# Substitutions in a nanobody designed against an SgcJ/EcaC family oxidoreductase

Target, an SgcJ/EcaC family oxidoreductase from Pseudonocardia sp.: MVQADSGIRTEIDQVNRRFEEALEQGDAAAVGSVYTDDAVLLPPNGPMTNGRDAITKYWQGVMDMGLRGIELRTLSFVQDGDDAAHEIGTASLAIKPEGGEPMTDSVKYVVLWRREAAGEWRLAVDIWNGAG

Starting nanobody (VHH): QVQLQESGGGSVQAGGSLKLSCAASGRTFRITVMGWFRQAPGQDREFVATITYDGSTNYADSVKGRFTISRDNAKNTGYLQMNSLKPEDTAVYYCAARVADVLNPYNDVAYWGQGTQVTVSS

Modelled complex:
Amino acid sequence: MVQADSGIRTEIDQVNRRFEEALEQGDAAAVGSVYTDDAVLLPPNGPMTNGRDAITKYWQGVMDMGLRGIELRTLSFVQDGDDAAHEIGTASLAIKPEGGEPMTDSVKYVVLWRREAAGEWRLAVDIWNGAG
Amino acid sequence: QVQLQESGGGSVQAGGSLKLSCAASGRTFRITVMGWFRQAPGQDREFVATITYDGSTNYADSVKGRFTISRDNAKNTGYLQMNSLKPEDTAVYYCAARVADVLNPYNDVAYWGQGTQVTVSS
Repeated sequence: MVQADSGIRTEIDQVNRRFEEALEQGDAAAVGSVYTDDAVLLPPNGPMTNGRDAITKYWQGVMDMGLRGIELRTLSFVQDGDDAAHEIGTASLAIKPEGGEPMTDSVKYVVLWRREAAGEWRLAVDIWNGAG
Repeated sequence: QVQLQESGGGSVQAGGSLKLSCAASGRTFRITVMGWFRQAPGQDREFVATITYDGSTNYADSVKGRFTISRDNAKNTGYLQMNSLKPEDTAVYYCAARVADVLNPYNDVAYWGQGTQVTVSS
């Protein structure tokens, strides 16, 4: 097992912060931009979502339903090769449904990361379920 | 999960009115469609009315002009105003809803209430 380079971990952290900021600002296109073009999203109890355009639509729908913010916490990050890594983490969700009270929820996730030709790390596979 | 609770049922003379309510409770959901169905003794459950989140309505022919469905999205509550009631409207009325979770906004699931009795005397 290879420990992640501190520079790569910093890059992954920056992408995760970009995801959080974009979601908080309601910018689904910016949220979608953190994924690879052919990425796969696997939400619980629903169909797989394939490709950046569909993933952007998914996150727009989630924000329209009241998701206001997300806080990602990386629990482990392992580089699997020069251009591949996996992350396990948790996410805290801030939700305000229309006409409802603000609330929070928690999920645990796995992200498979891919480094693209230009050197940027993006999410290639994103799966989560409830934290309990 | 989401729970649906009907109220407002009871007995009324023919020509009278009743207003049913259906309150939905649970976590992190949107009711995409809310509706009413009814079942008289010995008969199949029949459609009465539906209303979408955006306010589009549909009614069974037997109730058009007499019944009005409405909803308050902020309260997650639907209503069925029943006017000019007839003995043939006697039935158990069931609230039904299709509900989407915040993290599954394009996949809804059907829920049913336990029913409320409406009795119309001649």

The site spans a helical stretch of the target around Tyr58, Val62 and Met65, strands bearing Leu93 and Asp105, and loops around Pro44 and Glu98. The binder's CDR3 lies against the helix and the Pro44 loop, while its Arg27 (CDR1) forms a salt bridge with Asp105 and its Tyr53 (CDR2) hydrogen-bonds to Glu98. Residues are numbered sequentially along each chain, not by an antibody scheme.

Every structure and binding outcome described here is computed rather than measured. Each round modifies the reference, the best design so far, and is compared with it.

## Contacts with the helix and the Pro44 loop

Round 1 introduces R30W in CDR1, where Arg30 rests against target Met65. Predicted affinity is lower. The variant cannot be placed reliably on the target, so its contacts are unknown, but a rigid indole may fit beside Met65 less easily than a flexible arginine.

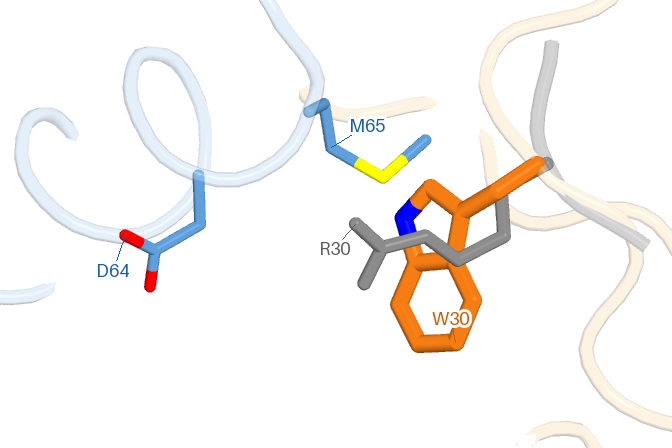
R30W overlaid on the reference pose near target Asp64 and Met65, with the old side chain in gray, the new one in orange and target residues in blue. Only one of the repeated predictions is pictured each time, with dashes for its possible hydrogen bonds; the description keeps to bonds found in a majority of the models.

Round 2 tests N104D/Y106F in CDR3. Asn104 hydrogen-bonds to the backbone of target Pro44, and Tyr106 bonds to the backbone of target Lys57 while touching Lys57 and Gly61. The pair is predicted to bind worse, and no dependable complex emerges. Both substitutions remove a side-chain hydrogen-bond donor, but their effects cannot be separated.

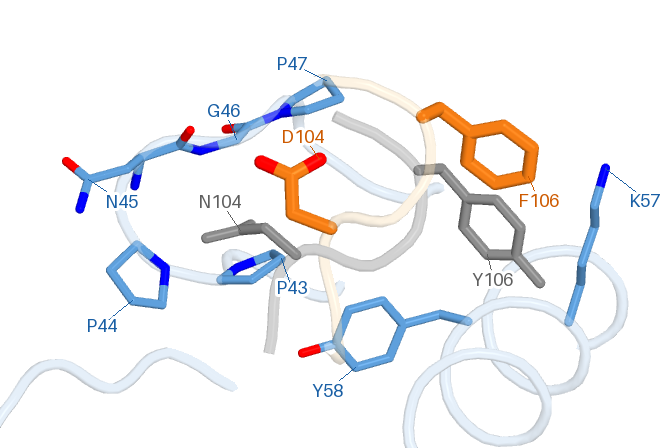
N104D/Y106F overlaid on the reference pose, with target Pro43 to Pro47, Lys57 and Tyr58.

In round 3, T28W/P105L alters CDR1 Thr28, which has no steady partner, and CDR3 Pro105, which sits against target Tyr58, Gly61, Val62 and Met65. The result is a predicted loss, with an uncertain binding mode. Replacing proline may loosen the loop, although the added tryptophan could also be responsible.

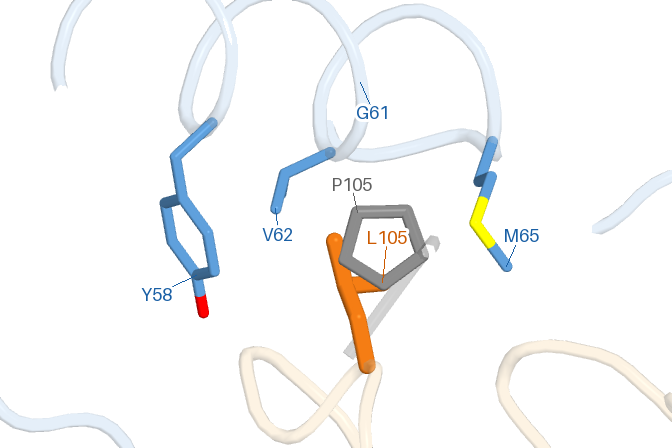
P105L beside target Tyr58, Gly61, Val62 and Met65.

Round 4, P105N/N107K, changes the same helix-facing proline together with binder Asn107, which touches target Pro47. Predicted affinity is much lower, and the new contacts cannot be assigned. A polar side chain may suit the largely nonpolar helix surface poorly, and lysine adds length and charge beside the loop.

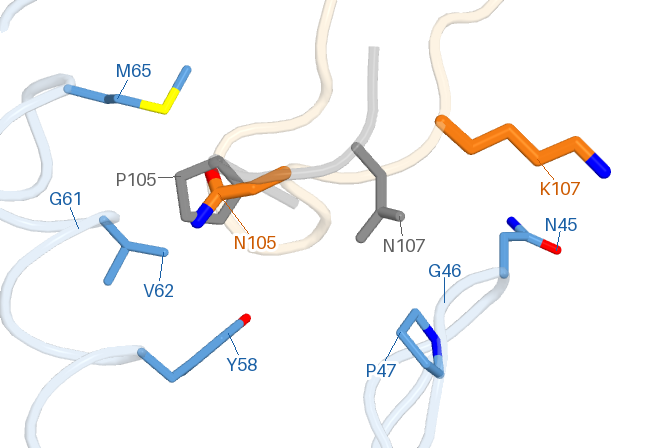
P105N/N107K with target Asn45 to Pro47, Tyr58, Gly61, Val62 and Met65.

Round 5 applies A100G/N104Y to CDR3. Ala100 only grazes target Met65, whereas Asn104 supplies the bond to the target's Pro44 backbone. These substitutions are predicted to diminish binding sharply. No trustworthy pose shows why; glycine could make the loop too mobile, or tyrosine could be too large for the space near Pro44.

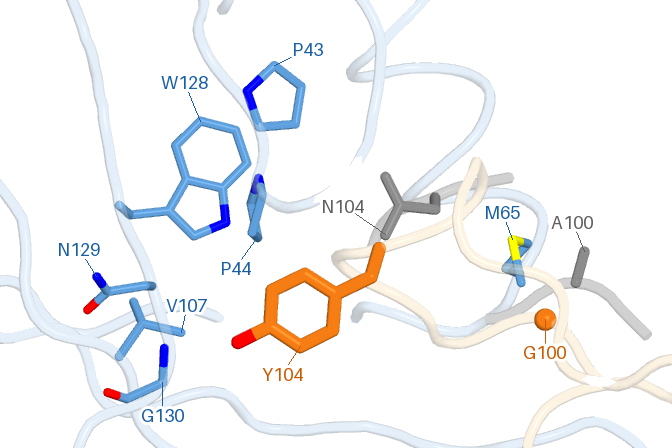
A100G/N104Y among target residues including Pro43, Pro44, Met65 and Trp128.

Round 6 makes D101E/L103N, also in CDR3. Asp101 has marginal contact with target Met65, while Leu103 lies against target Leu93 and makes a backbone hydrogen bond to Tyr58. A large predicted loss follows, leaving the binder without a well-defined position. Placing an amide against a hydrophobic surface is a plausible cost, though the longer acid may contribute.

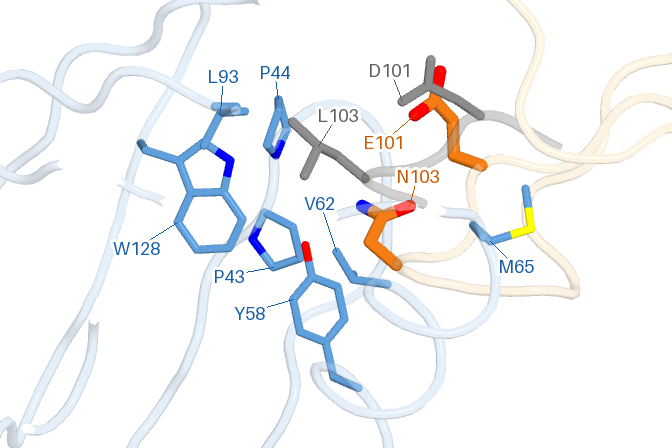
D101E/L103N overlaid on the reference pose, with target residues including Tyr58, Met65, Leu93 and Trp128.

## CDR2 and the flanking CDR1 and CDR3 contacts

Round 7 examines N58D in CDR2, where Asn58 makes no persistent contact with the target. Predicted affinity is about the same, and the substitution is not kept. The aspartate also finds no partner, which probably explains the neutral result. Elsewhere, binder Val102 gains a contact with target Ile95, without evident benefit.

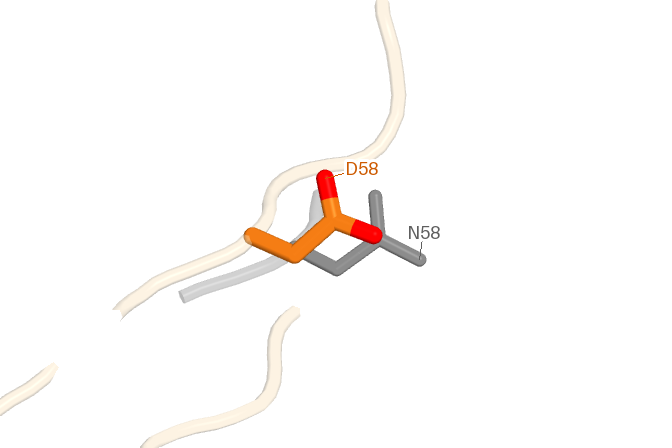
N58D, with no target residue near enough to be drawn.

In round 8, Y106D replaces the binder tyrosine that leans on target Lys57 and Gly61 and bonds to the Lys57 backbone. This variant is predicted to bind worse. Its placement is unresolved, but a short, charged side chain is unlikely to cover the surface that an aromatic ring does.

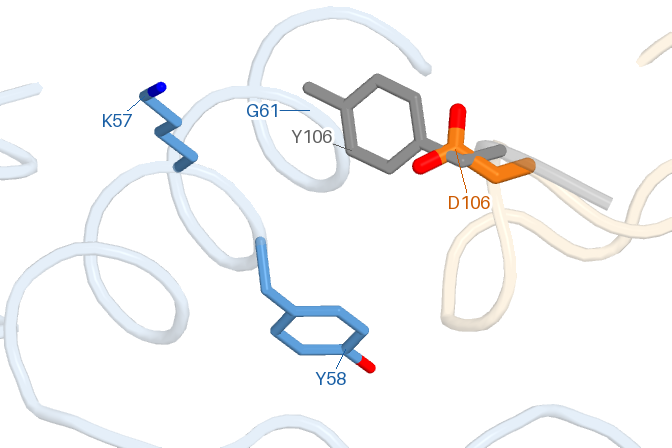
Y106D beside target Lys57, Tyr58 and Gly61.

Round 9, R30N/N107G, changes the binder's Arg30, which touches target Met65, and its Asn107, which touches target Pro47. Predicted affinity is far lower, and the complex is too uncertain to interpret. Shortening both side chains may remove support from separate parts of the interface. The starting design remains the reference.

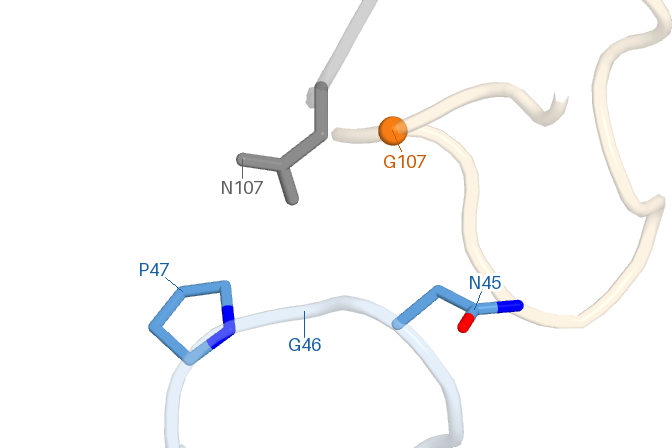
N107G beside target Asn45, Gly46 and Pro47.

## The middle of CDR3

Round 10 combines L103M/N104D. In the reference, binder Leu103 touches target Leu93 and has a backbone bond to Tyr58, and binder Asn104 bonds to the target's Pro44 backbone. The pair is predicted to boost binding and becomes the reference.

Binder Met103 now nestles against target Trp59, Leu93 and Trp128, with a backbone hydrogen bond to Trp128. Binder Asp104 touches target Pro44 and hydrogen-bonds to Asn45. The longer, flexible methionine plausibly reaches the aromatic residues more easily, but neither substitution is tested alone. N104D also appears in the loss of round 2, so the accompanying change evidently matters.

Other contacts shift as well. Binder Pro105 leaves target Tyr58, Gly61 and Val62, and framework Asn76 meets target Gly99 and bonds to its backbone. Binder Asp101 comes close to the like-charged target Asp105.

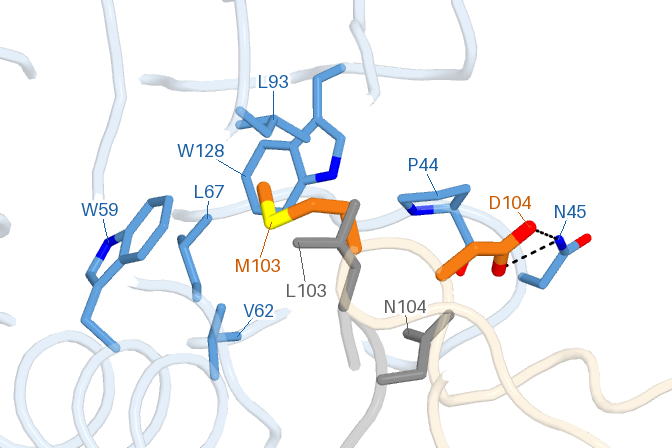
L103M/N104D with target residues including Pro44, Asn45, Trp59, Leu93 and Trp128.

Round 11 introduces P105Y/N107T into this reference, in which binder Pro105 touches target Met65 and binder Asn107 touches target Asn45. The predicted loss is large, and no reliable arrangement is found. Every replacement of Pro105 accompanies a loss, consistent with a role in shaping CDR3, although each comes with a second substitution.

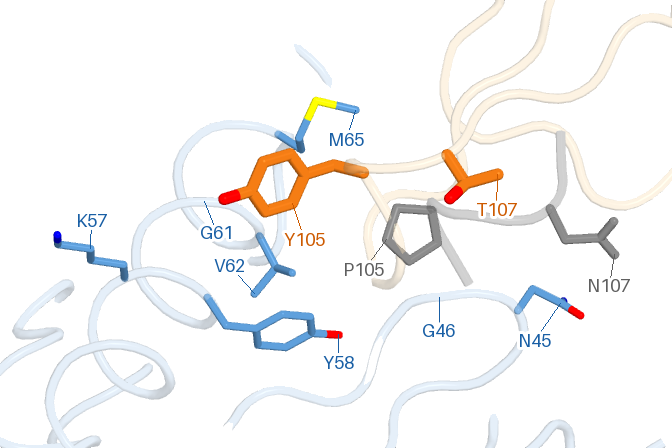
P105Y/N107T with target residues including Asn45, Tyr58, Val62 and Met65.

Round 12 tests V102S at a CDR3 valine that lies against target Met65. The variant is predicted to bind much worse. Its contacts cannot be established, but the single substitution ties the effect to this position. A small hydroxyl side chain probably cannot replace the nonpolar contact that valine makes with methionine.

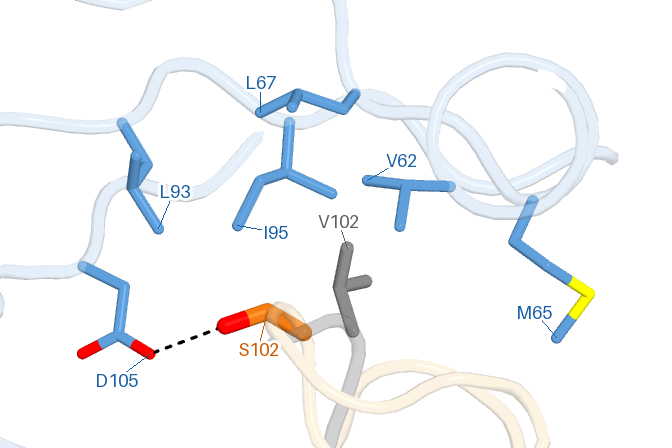
V102S among target Val62, Met65, Leu67, Leu93, Ile95 and Asp105.

## CDR2 and the surface around target Asp105

Round 13 repeats N58D on the current reference, where binder Asn58 still lacks a steady partner. Predicted binding is essentially unchanged, so asparagine stays. The aspartate again makes no lasting contact, suggesting that this position is too far from the target for the added charge to matter.

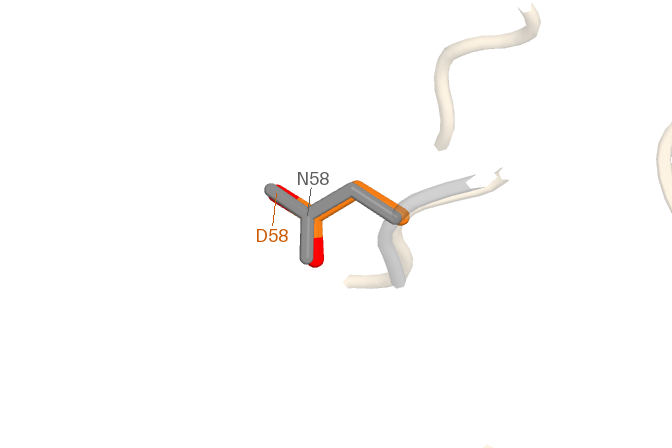
N58D in CDR2, with no target residue within drawing distance.

Round 14 makes D101K, changing the binder aspartate that sits near target Asp105. Predicted affinity is much higher, and the variant becomes the reference. Lys101 forms a salt bridge with Asp105, and the neighboring binder Val102 gains contact with target Ile95. The likely reason for so large a predicted gain is that one substitution both removes a repulsion and creates an attraction.

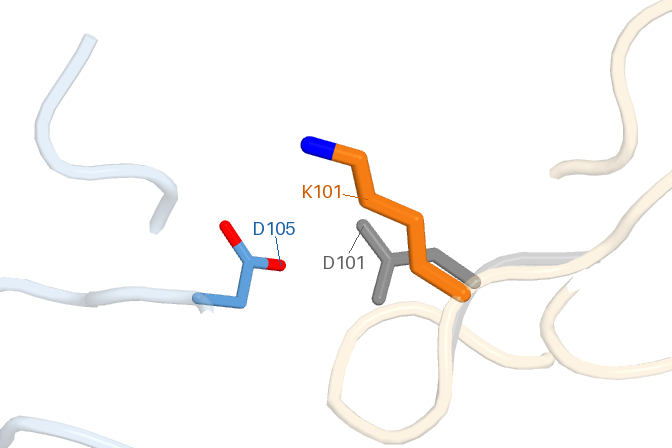
D101K beside target Asp105.

In round 15, K101H replaces the lysine of that salt bridge. The substitution is predicted to diminish binding, and lysine is retained. His101 touches and hydrogen-bonds to target Asp105, but the salt bridge is gone, as is a contact between binder Phe29 and Asp105. Histidine is mostly uncharged at neutral pH, so it probably complements the carboxylate less well.

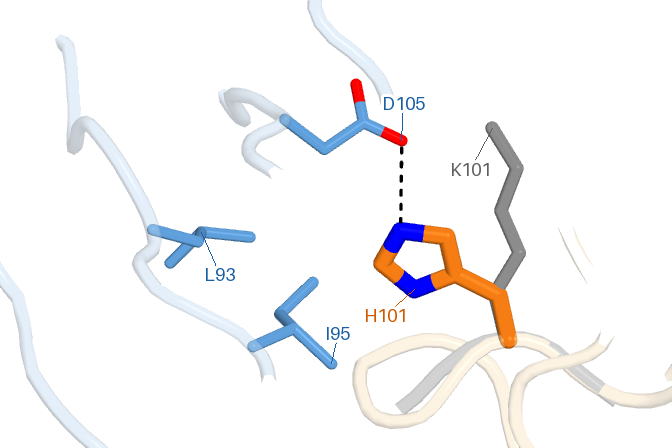
K101H with target Leu93, Ile95 and Asp105.

## CDR3 against the Pro43 to Pro47 loop

Round 16 returns to Y106D in a different setting, since binder Tyr106 now lies along target Pro43, Asn45, Gly46, Pro47 and Tyr58. Predicted affinity is far lower, with no credible pose for the variant. As in round 8, the probable cost is the loss of a broad ring, which here suits the proline and tyrosine surfaces better than a carboxylate would.

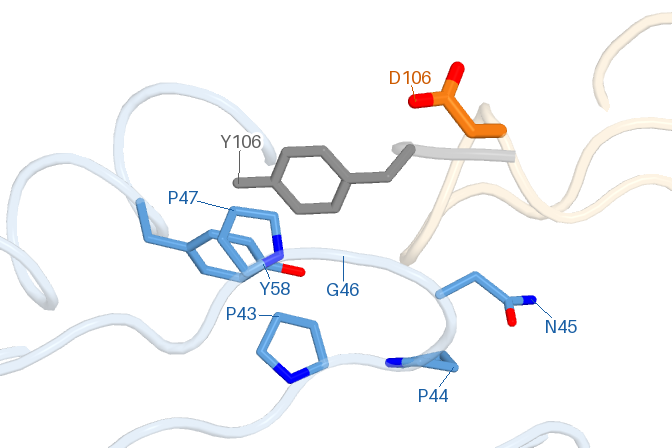
Y106D with target Pro43 to Pro47 and Tyr58.

Round 17, A100V/Y106F, alters the same tyrosine along with binder Ala100, which just brushes target Met65. The pair is predicted to bind much worse and is not carried forward. Val100 still hardly reaches Met65. Phe106 keeps the contacts with the target loop but not with Tyr58, and binder Phe29 loses touch with target Asp105. The tyrosine hydroxyl may matter, which would also fit round 2, or the branched valine may distort CDR3. These modest contact changes do not fully explain the size of the loss.

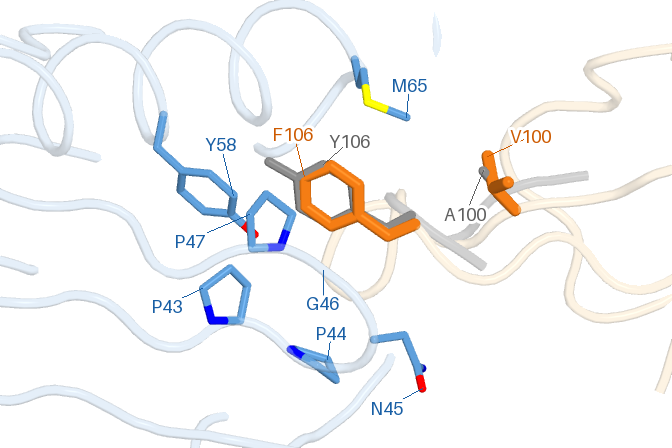
A100V/Y106F with target Pro43 to Pro47, Tyr58 and Met65.

## The whole interface

The best design is the reference from round 14, which carries D101K/L103M/N104D and is predicted to bind far better than the starting nanobody. Its interface is modelled with confidence.

Final sequence: QVQLQESGGGSVQAGGSLKLSCAASGRTFRITVMGWFRQAPGQDREFVATITYDGSTNYADSVKGRFTISRDNAKNTGYLQMNSLKPEDTAVYYCAARVAKVMDPYNDVAYWGQGTQVTVSS

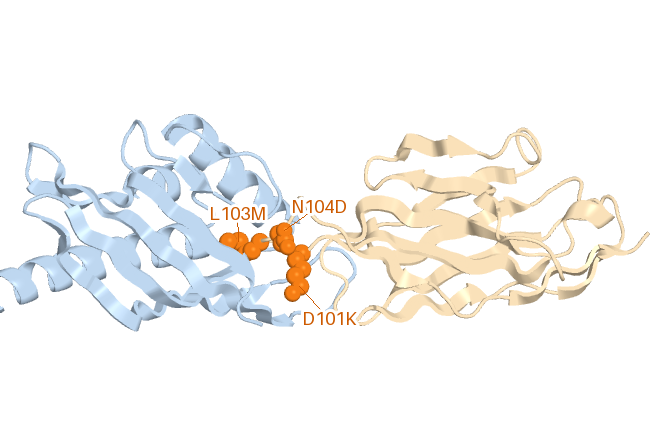
The final complex, with the target in pale blue, the binder in pale orange and the D101K/L103M/N104D side chains as orange spheres.

The predictions favor a CDR3 that places positive charge next to a hydrophobic center. At binder position 101, lysine is preferred over histidine or aspartate, and it joins Arg27 in pairing with target Asp105. Position 102 favors a nonpolar side chain, with valine meeting target Val62, Met65, Leu67 and Ile95. Methionine at 103 and aspartate at 104 are favored as a pair, the former reaching target Trp59, Leu93 and Trp128 and the latter bonding to Asn45. Tyrosine at 106 provides an aromatic surface for the target's Pro43 to Pro47 loop and Tyr58.

The predictions also favor keeping binder Arg30 beside target Asp64 and Met65, and keeping binder Pro105 and Asn107, though the evidence for those two comes only from paired substitutions. Binder position 58 accepts asparagine or aspartate about equally. The features to avoid, on the computed evidence, are an acid facing target Asp105, a small polar or acidic residue in place of binder Val102 or Tyr106, and tryptophan at binder position 30.